Student: This nanobody covers a patch of strands and loops on an MmcQ/YjbR family DNA-binding protein from Porphyromonadaceae.

The target is: MDLETLRSYSLSLPHATEEMPFGEDILVCKVAGKIFIVIWLGEGEPSISLKCDPDYAEELRDRYEGIQPGYHLNKRHWNSVYVDQLPDPLVTKLIRHSWNRVIAGLSRRRRMELQLEPLPE

The starting binder is: DVQLVESGGGSVQAGGSLRLSCAASGRTSSIIAMAWFRQAPGKEREFVVAISWDGGFTSYADSVKGRFTISVDNAKDTVYLQMNSLKPEDTAVYYCAAFVIYSETGSYANYWGLGTQVTVSS

Structure prediction before any mutation:
Amino acid sequence: MDLETLRSYSLSLPHATEEMPFGEDILVCKVAGKIFIVIWLGEGEPSISLKCDPDYAEELRDRYEGIQPGYHLNKRHWNSVYVDQLPDPLVTKLIRHSWNRVIAGLSRRRRMELQLEPLPE
Amino acid sequence: DVQLVESGGGSVQAGGSLRLSCAASGRTSSIIAMAWFRQAPGKEREFVVAISWDGGFTSYADSVKGRFTISVDNAKDTVYLQMNSLKPEDTAVYYCAAFVIYSETGSYANYWGLGTQVTVSS
Repeated sequence: MDLETLRSYSLSLPHATEEMPFGEDILVCKVAGKIFIVIWLGEGEPSISLKCDPDYAEELRDRYEGIQPGYHLNKRHWNSVYVDQLPDPLVTKLIRHSWNRVIAGLSRRRRMELQLEPLPE
Repeated sequence: DVQLVESGGGSVQAGGSLRLSCAASGRTSSIIAMAWFRQAPGKEREFVVAISWDGGFTSYADSVKGRFTISVDNAKDTVYLQMNSLKPEDTAVYYCAAFVIYSETGSYANYWGLGTQVTVSS
């Protein structure tokens, strides 16, 4: 799954916006001002950082070499995902999962104001 | 709640070398990436180089490629910028910056050092 497809899919999620908060090397997509995906644009193997349920994150890391603990992110809640090592349907599922985790952390009022409901994973 | 302290700036003749350091302290476990920016008098602050905190990704501005090298020492929470083949147009205040994500909320912030002067004489 290439960079443009990752970007386009992430922005297709409800209320998703993009920003480059740190020069041109890091692209983030946000919902309600909170990051749900970090896309690394520098040199190296293509990777993204995604928020994940802790128990699910452990299962994924055990199952897939392309899913590693998020470096300097809370390792229980964030994964580094090497997108070229994984099936595209799994990558898009994990992006939806991250978006769902972020909206679950918003206040009830904020979710109602934006009409945010969990996506099918 | 991240503090950044630059050091290693100074004066050097064109063609010379300098090595800048940026020591991070405070909540360094939330740092995702570090960068150097620079600002010459009367100009806007410009990007120089960035590195992911694990060292796996780097990006250099075209004007410094091949002359500058960034590295990270995670044991010391310190980033280094080796500057070789320095030119008068490299004269600027060099600022260290950190990109931080608060994993629990997904909130983020940038933190900046106070800068260190680099002066390159012809």

What lines that patch?

Tutor: The target offers nonpolar groups such as Phe22, Ile35 and Trp40, alongside acids and lysines. Numbering runs sequentially along each chain, with no antibody scheme. Every structure and binding effect here is computed, not measured.

Student: Would changing the binder's Tyr108 to Arg, in CDR3, let it outcompete the starting design?

Tutor: No, it is predicted to lose badly. The tyrosine lies against the target's Glu19, Pro21, Lys30 and Ile35, hydrogen-bonding to Glu19 and Lys30. With arginine, no reliable binding arrangement emerges. A flexible, positive chain probably replaces the ring poorly beside a lysine.

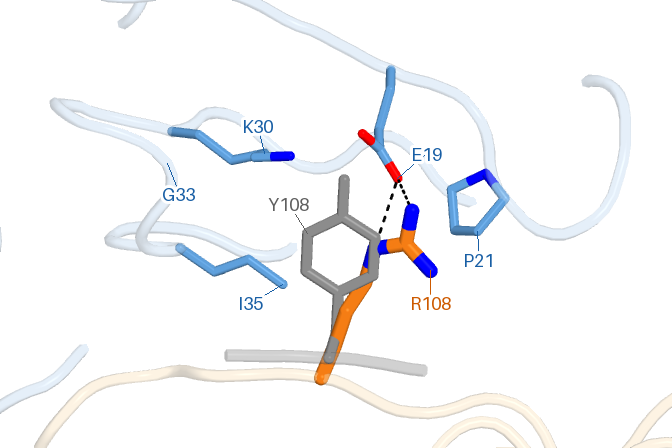
Tyr108 to Arg near the target's Glu19, Pro21, Lys30 and Ile35, with the old side chain gray, the new one orange and target residues blue. Here and below, any dashes link polar atoms that lie close in one sampled model; the description keeps to bonds found in a majority of the models.

Student: Is the Tyr108 to Phe variant worse at binding than the starting design?

Tutor: No, they are predicted to be comparable. Phenylalanine gives up the hydrogen bonds and Pro21 but still rests against the target's Glu19, Lys30 and Ile35. Together, these variants suggest the ring matters more than its hydroxyl.

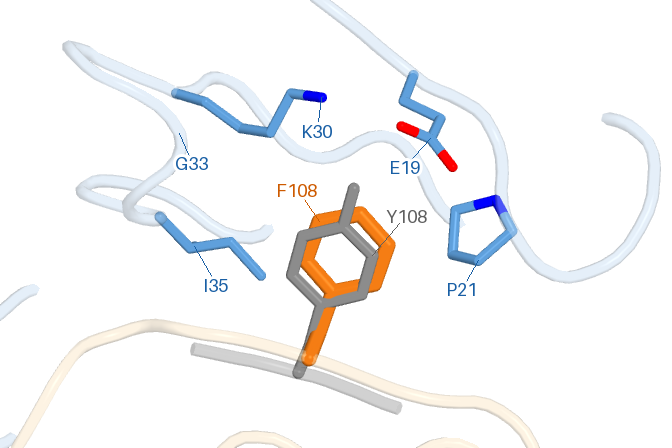
Tyr108 to Phe near the target's Glu19, Pro21, Lys30 and Ile35.

Student: Does Gly106 to Asp, also in CDR3, make the binder hold the target more tightly?

Tutor: Yes, tighter binding is predicted. Aspartate keeps glycine's backbone hydrogen bond to the target's Ile35, touches Lys34 and forms a salt bridge with Lys51. That charge pairing plausibly outweighs the hydrogen bonds lost nearby. This becomes the best design so far.

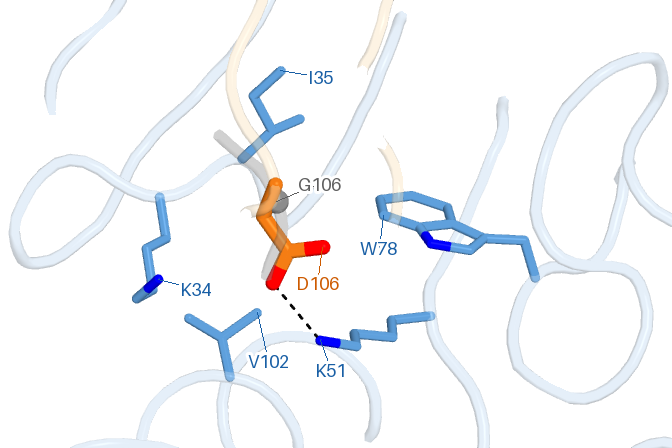
Gly106 to Asp near the target's Lys34, Ile35, Lys51 and Trp78.

Student: Is binding lower or higher after Ile31 to Thr in CDR1?

Tutor: Lower, by prediction. Isoleucine's backbone hydrogen-bonds to the target's His72, which threonine only grazes, and the binder's Ser103 loses the target's Asn74. Since the lost bond involves the backbone, the side chain may act indirectly by shaping the loop.

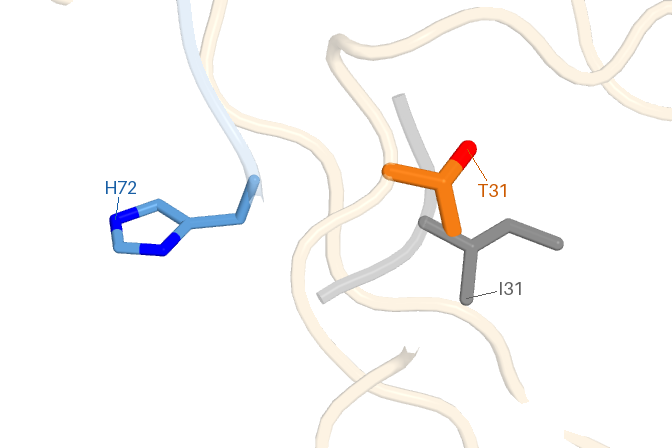
Ile31 to Thr near the target's His72.

Student: Would Asn110 to Tyr, in CDR3, outcompete the best design so far?

Tutor: Yes, the predictions suggest it would. Asparagine hydrogen-bonds to the backbone of the target's Pro21. Tyrosine instead lies against Pro21 and Phe22 and hydrogen-bonds to Glu19, while the binder's framework Phe37 and Phe47 also meet that phenylalanine. Enclosing this nonpolar loop probably helps. Tyr110 is carried forward with Asp106.

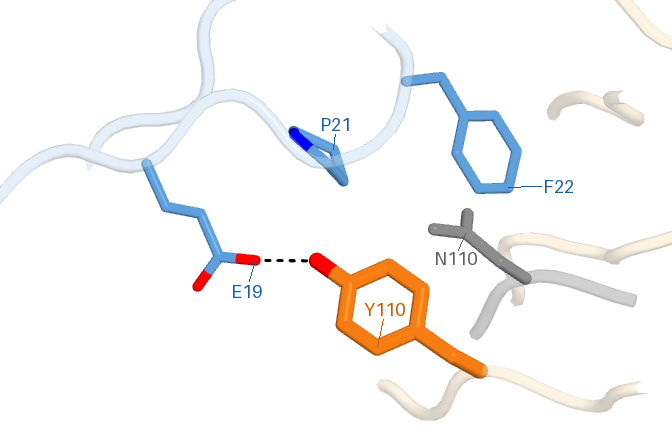
Asn110 to Tyr near the target's Glu19, Pro21 and Phe22.

Student: Is the Ser30 to Gly variant, in CDR1, a worse binder?

Tutor: No, it is expected to be comparable. Neither residue makes lasting contact with the target, so removing the side chain apparently costs little.

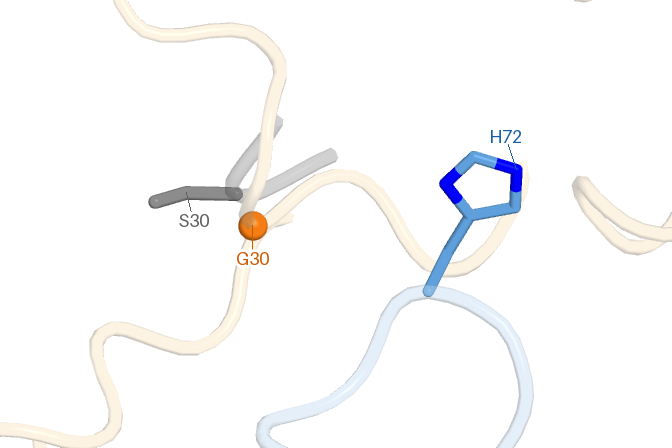
Ser30 to Gly near the target's His72.

Student: Does Thr58 to Val, in CDR2, bind more tightly?

Tutor: No, predicted binding is essentially unchanged. Both residues only skim the target's Gly42 and Glu43, so threonine's hydroxyl seems dispensable.

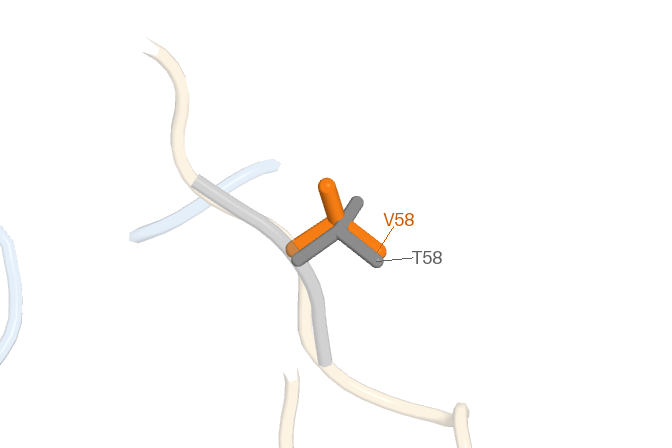
Thr58 to Val, with no target residue close enough to show.

Student: Is binding lower or higher after Phe99 to Leu in CDR3?

Tutor: Neither; it is computed to be about the same. Phenylalanine touches the target's Phe22, Val28 and Ile35, while leucine reaches only Phe22. Nonpolar contact with that ring may be enough.

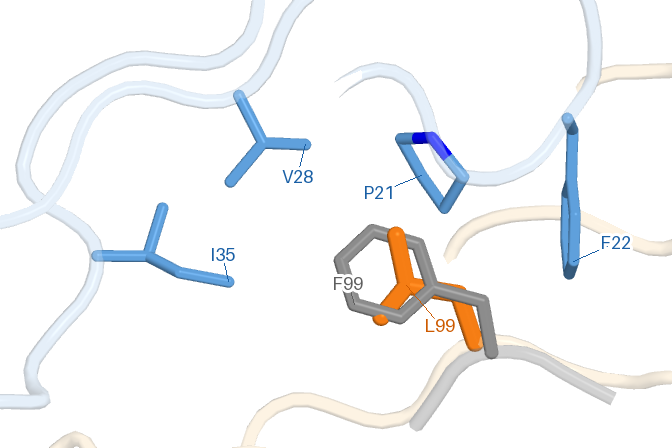
Phe99 to Leu near the target's Phe22, Val28 and Ile35.

Student: Would Phe57 to Val, in CDR2, outcompete the best design so far?

Tutor: Plausibly not; the predictions have them evenly matched. Valine keeps the target's Trp40 and Gly42 but loses Asp25, Ile26 and Leu41. New contacts from the binder's Thr28 and Trp53 to the target's His72 may compensate.

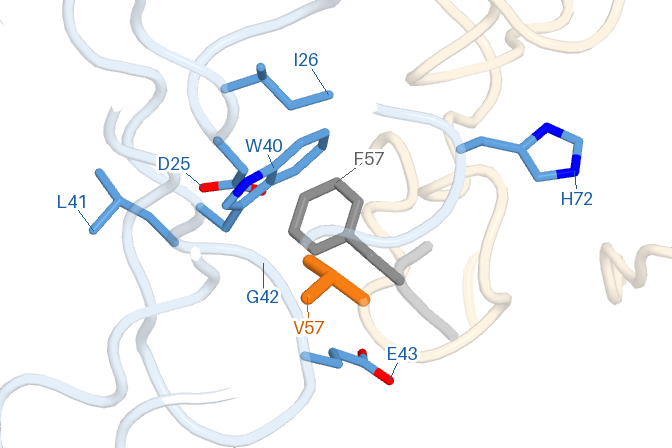
Phe57 to Val near the target's Asp25, Ile26, Trp40, Leu41 and Gly42.

Student: Is the Thr58 to Leu variant worse at binding?

Tutor: No, they look comparable in the model. Where threonine hardly meets the target, leucine makes a backbone hydrogen bond with the target's Glu43. That bond needs no particular side chain, which fits the tolerance of valine too.

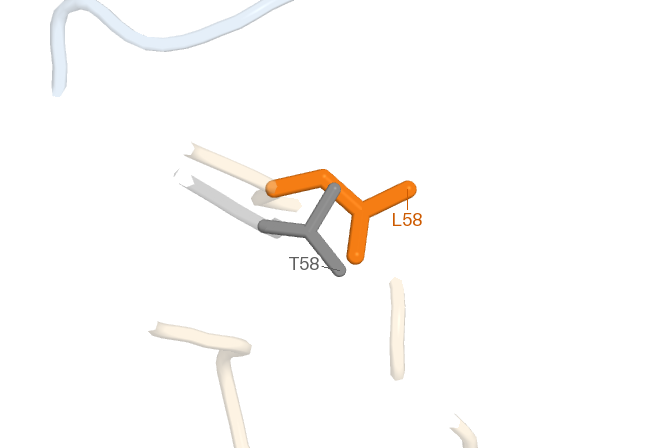
Thr58 to Leu, with no target residue near enough to draw.

Student: Does Ser59 to Asn, in CDR2, bind more tightly?

Tutor: No, predicted binding is much weaker. Serine hydrogen-bonds to the target's Asp25; asparagine still touches it but loses the bond. The binder's Phe47 and Phe99 also lose contacts. A short hydroxyl probably fits where a longer amide cannot line up.

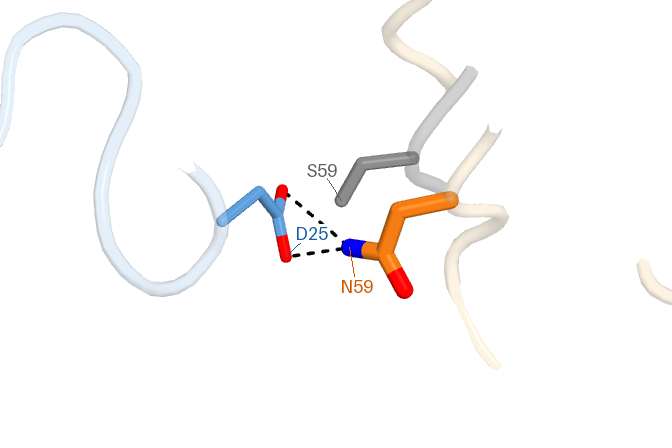
Ser59 to Asn near the target's Asp25.

Student: Is binding lower or higher after Ala50 to Pro in CDR2?

Tutor: Lower, in the prediction. Alanine touches the target's Phe22, and proline keeps that and adds Ile26, so the contacts don't explain the loss. Proline lacks a backbone NH and may strain the binder's strand.

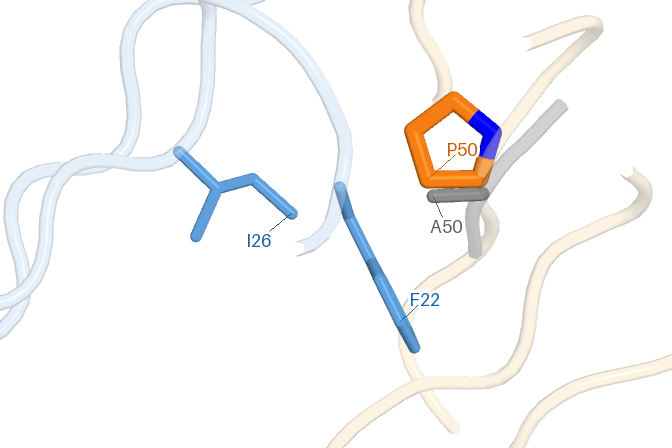
Ala50 to Pro near the target's Phe22 and Ile26.

Student: Would Ser107 to Thr, in CDR3, outcompete the best design so far?

Tutor: Probably not; they are modelled as evenly matched. Both only brush the target's Lys34, so the added methyl seems to have little to engage.

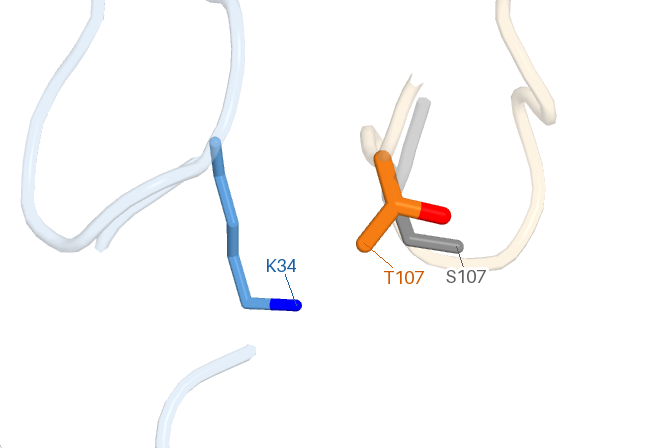
Ser107 to Thr near the target's Lys34.

Student: Is the Ser103 to Ala variant, in CDR3, a worse binder?

Tutor: No, predicted binding is comparable. Alanine stays against the target's Asn74 without serine's hydrogen bond to it. That bond may gain little over bonding to water.

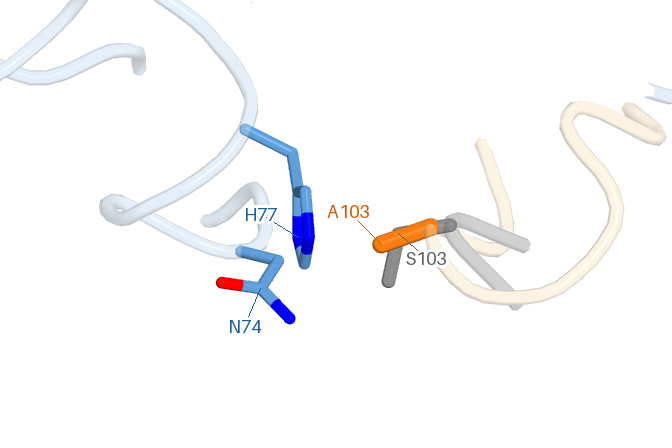
Ser103 to Ala near the target's Asn74 and His77.

Student: Does Asp54 to Tyr, in CDR2, bind more tightly?

Tutor: No, the computed binding hardly changes. Aspartate touches the target's Tyr71 and hydrogen-bonds to His72, whereas tyrosine only grazes Tyr71. Those contacts appear expendable.

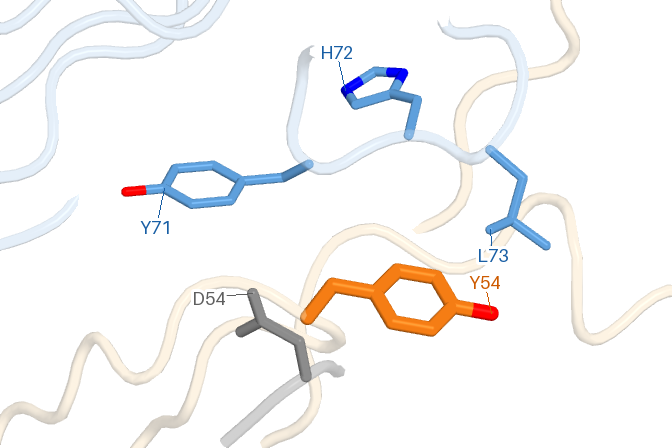
Asp54 to Tyr near the target's Tyr71, His72 and Leu73.

Student: Is binding lower or higher after Thr105 to Asp in CDR3?

Tutor: Higher, by prediction. Both residues make the same backbone hydrogen bond to the target's Lys34, but the binder's neighboring Asp106 now leaves that lysine and hydrogen-bonds to the target's His77 and Trp78. The loop may settle better, and extra negative charge may suit the nearby lysines. Asp105 joins Asp106 and Tyr110 in the best design so far.

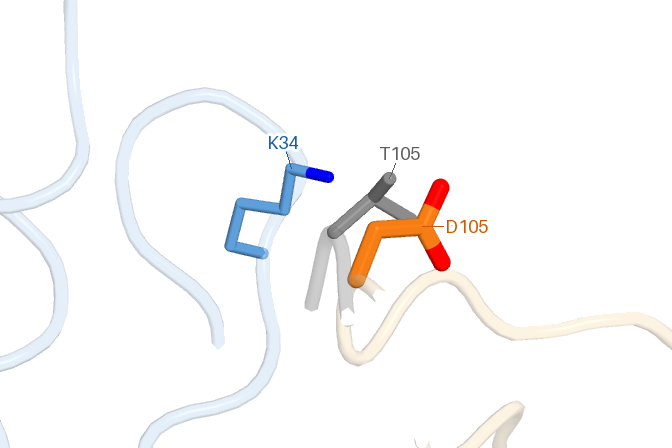
Thr105 to Asp near the target's Lys34.

Student: Would Trp53 to Asp, in CDR2, outcompete that design?

Tutor: No, it is expected to lose. Tryptophan rests against the target's His72. Aspartate also touches it and adds a hydrogen bond to its backbone, but the binder's Asp106 loses the target's His77 and Trp78. The broad ring may help seat the whole binder.

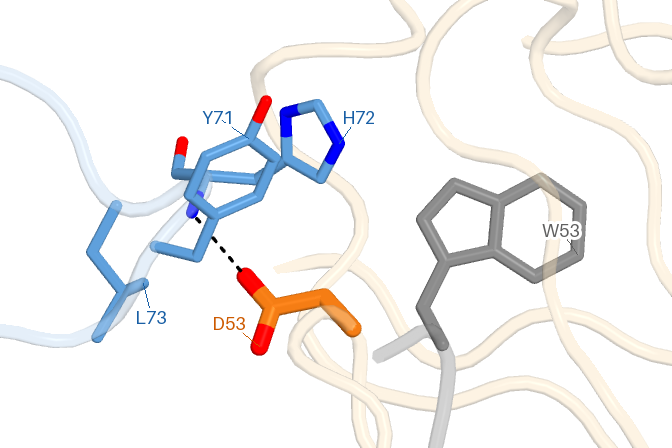
Trp53 to Asp near the target's Tyr71, His72 and Leu73.

Student: Is the Ser52 to Pro variant, in CDR2, worse at binding?

Tutor: Yes, it is predicted to be far worse. Serine just grazes the target's Trp40, and proline has no lasting contact. So small a loss hardly explains it, but the binder's Phe57 and Asp105 also lose contacts, suggesting that proline distorts CDR2 and shifts the binder.

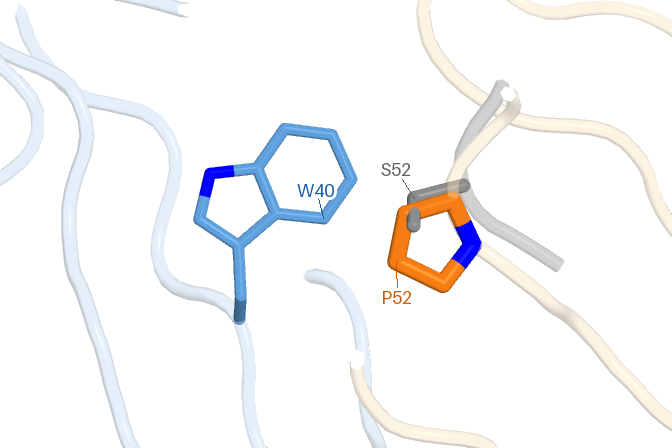
Ser52 to Pro near the target's Trp40.

Student: Which design comes out best overall?

Tutor: The one combining Gly106 to Asp, Asn110 to Tyr and Thr105 to Asp. It is predicted to bind far better than the start, with a confidently modelled interface.

Its sequence is: DVQLVESGGGSVQAGGSLRLSCAASGRTSSIIAMAWFRQAPGKEREFVVAISWDGGFTSYADSVKGRFTISVDNAKDTVYLQMNSLKPEDTAVYYCAAFVIYSEDDSYAYYWGLGTQVTVSS

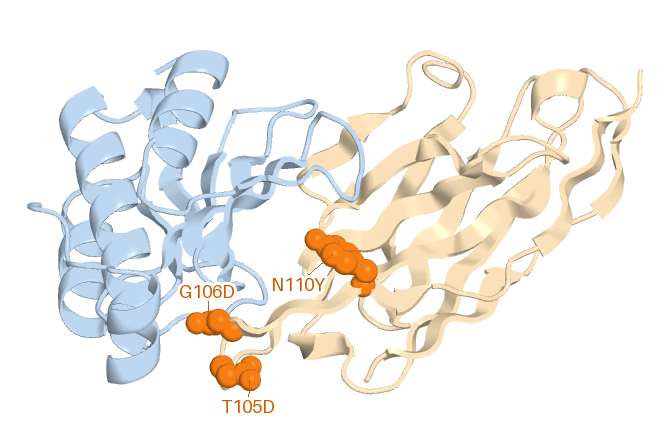
The final complex, with the target pale blue, the binder pale orange and the side chains that differ from the start as orange spheres.

Student: So what does this target want from a binder?

Tutor: The predictions favor nonpolar side chains around the target's Phe22, supplied by the binder's Phe37, Phe47, Tyr110, several alanines, and phenylalanine or leucine at 99. They favor an aromatic ring at binder position 108, against the target's Lys30 and Ile35, and aspartates at 105 and 106, near its Lys34 and Lys51. In CDR2, they favor Trp53 against the target's His72 and a small hydroxyl at 59 for its Asp25.

Binder positions 30, 54, 57, 58, 103 and 107 tolerate the substitutions tried, though none is carried forward. The predictions argue against threonine at 31 and aspartate at 53, against proline at 50, and most strongly against proline at 52, asparagine at 59 and arginine at 108.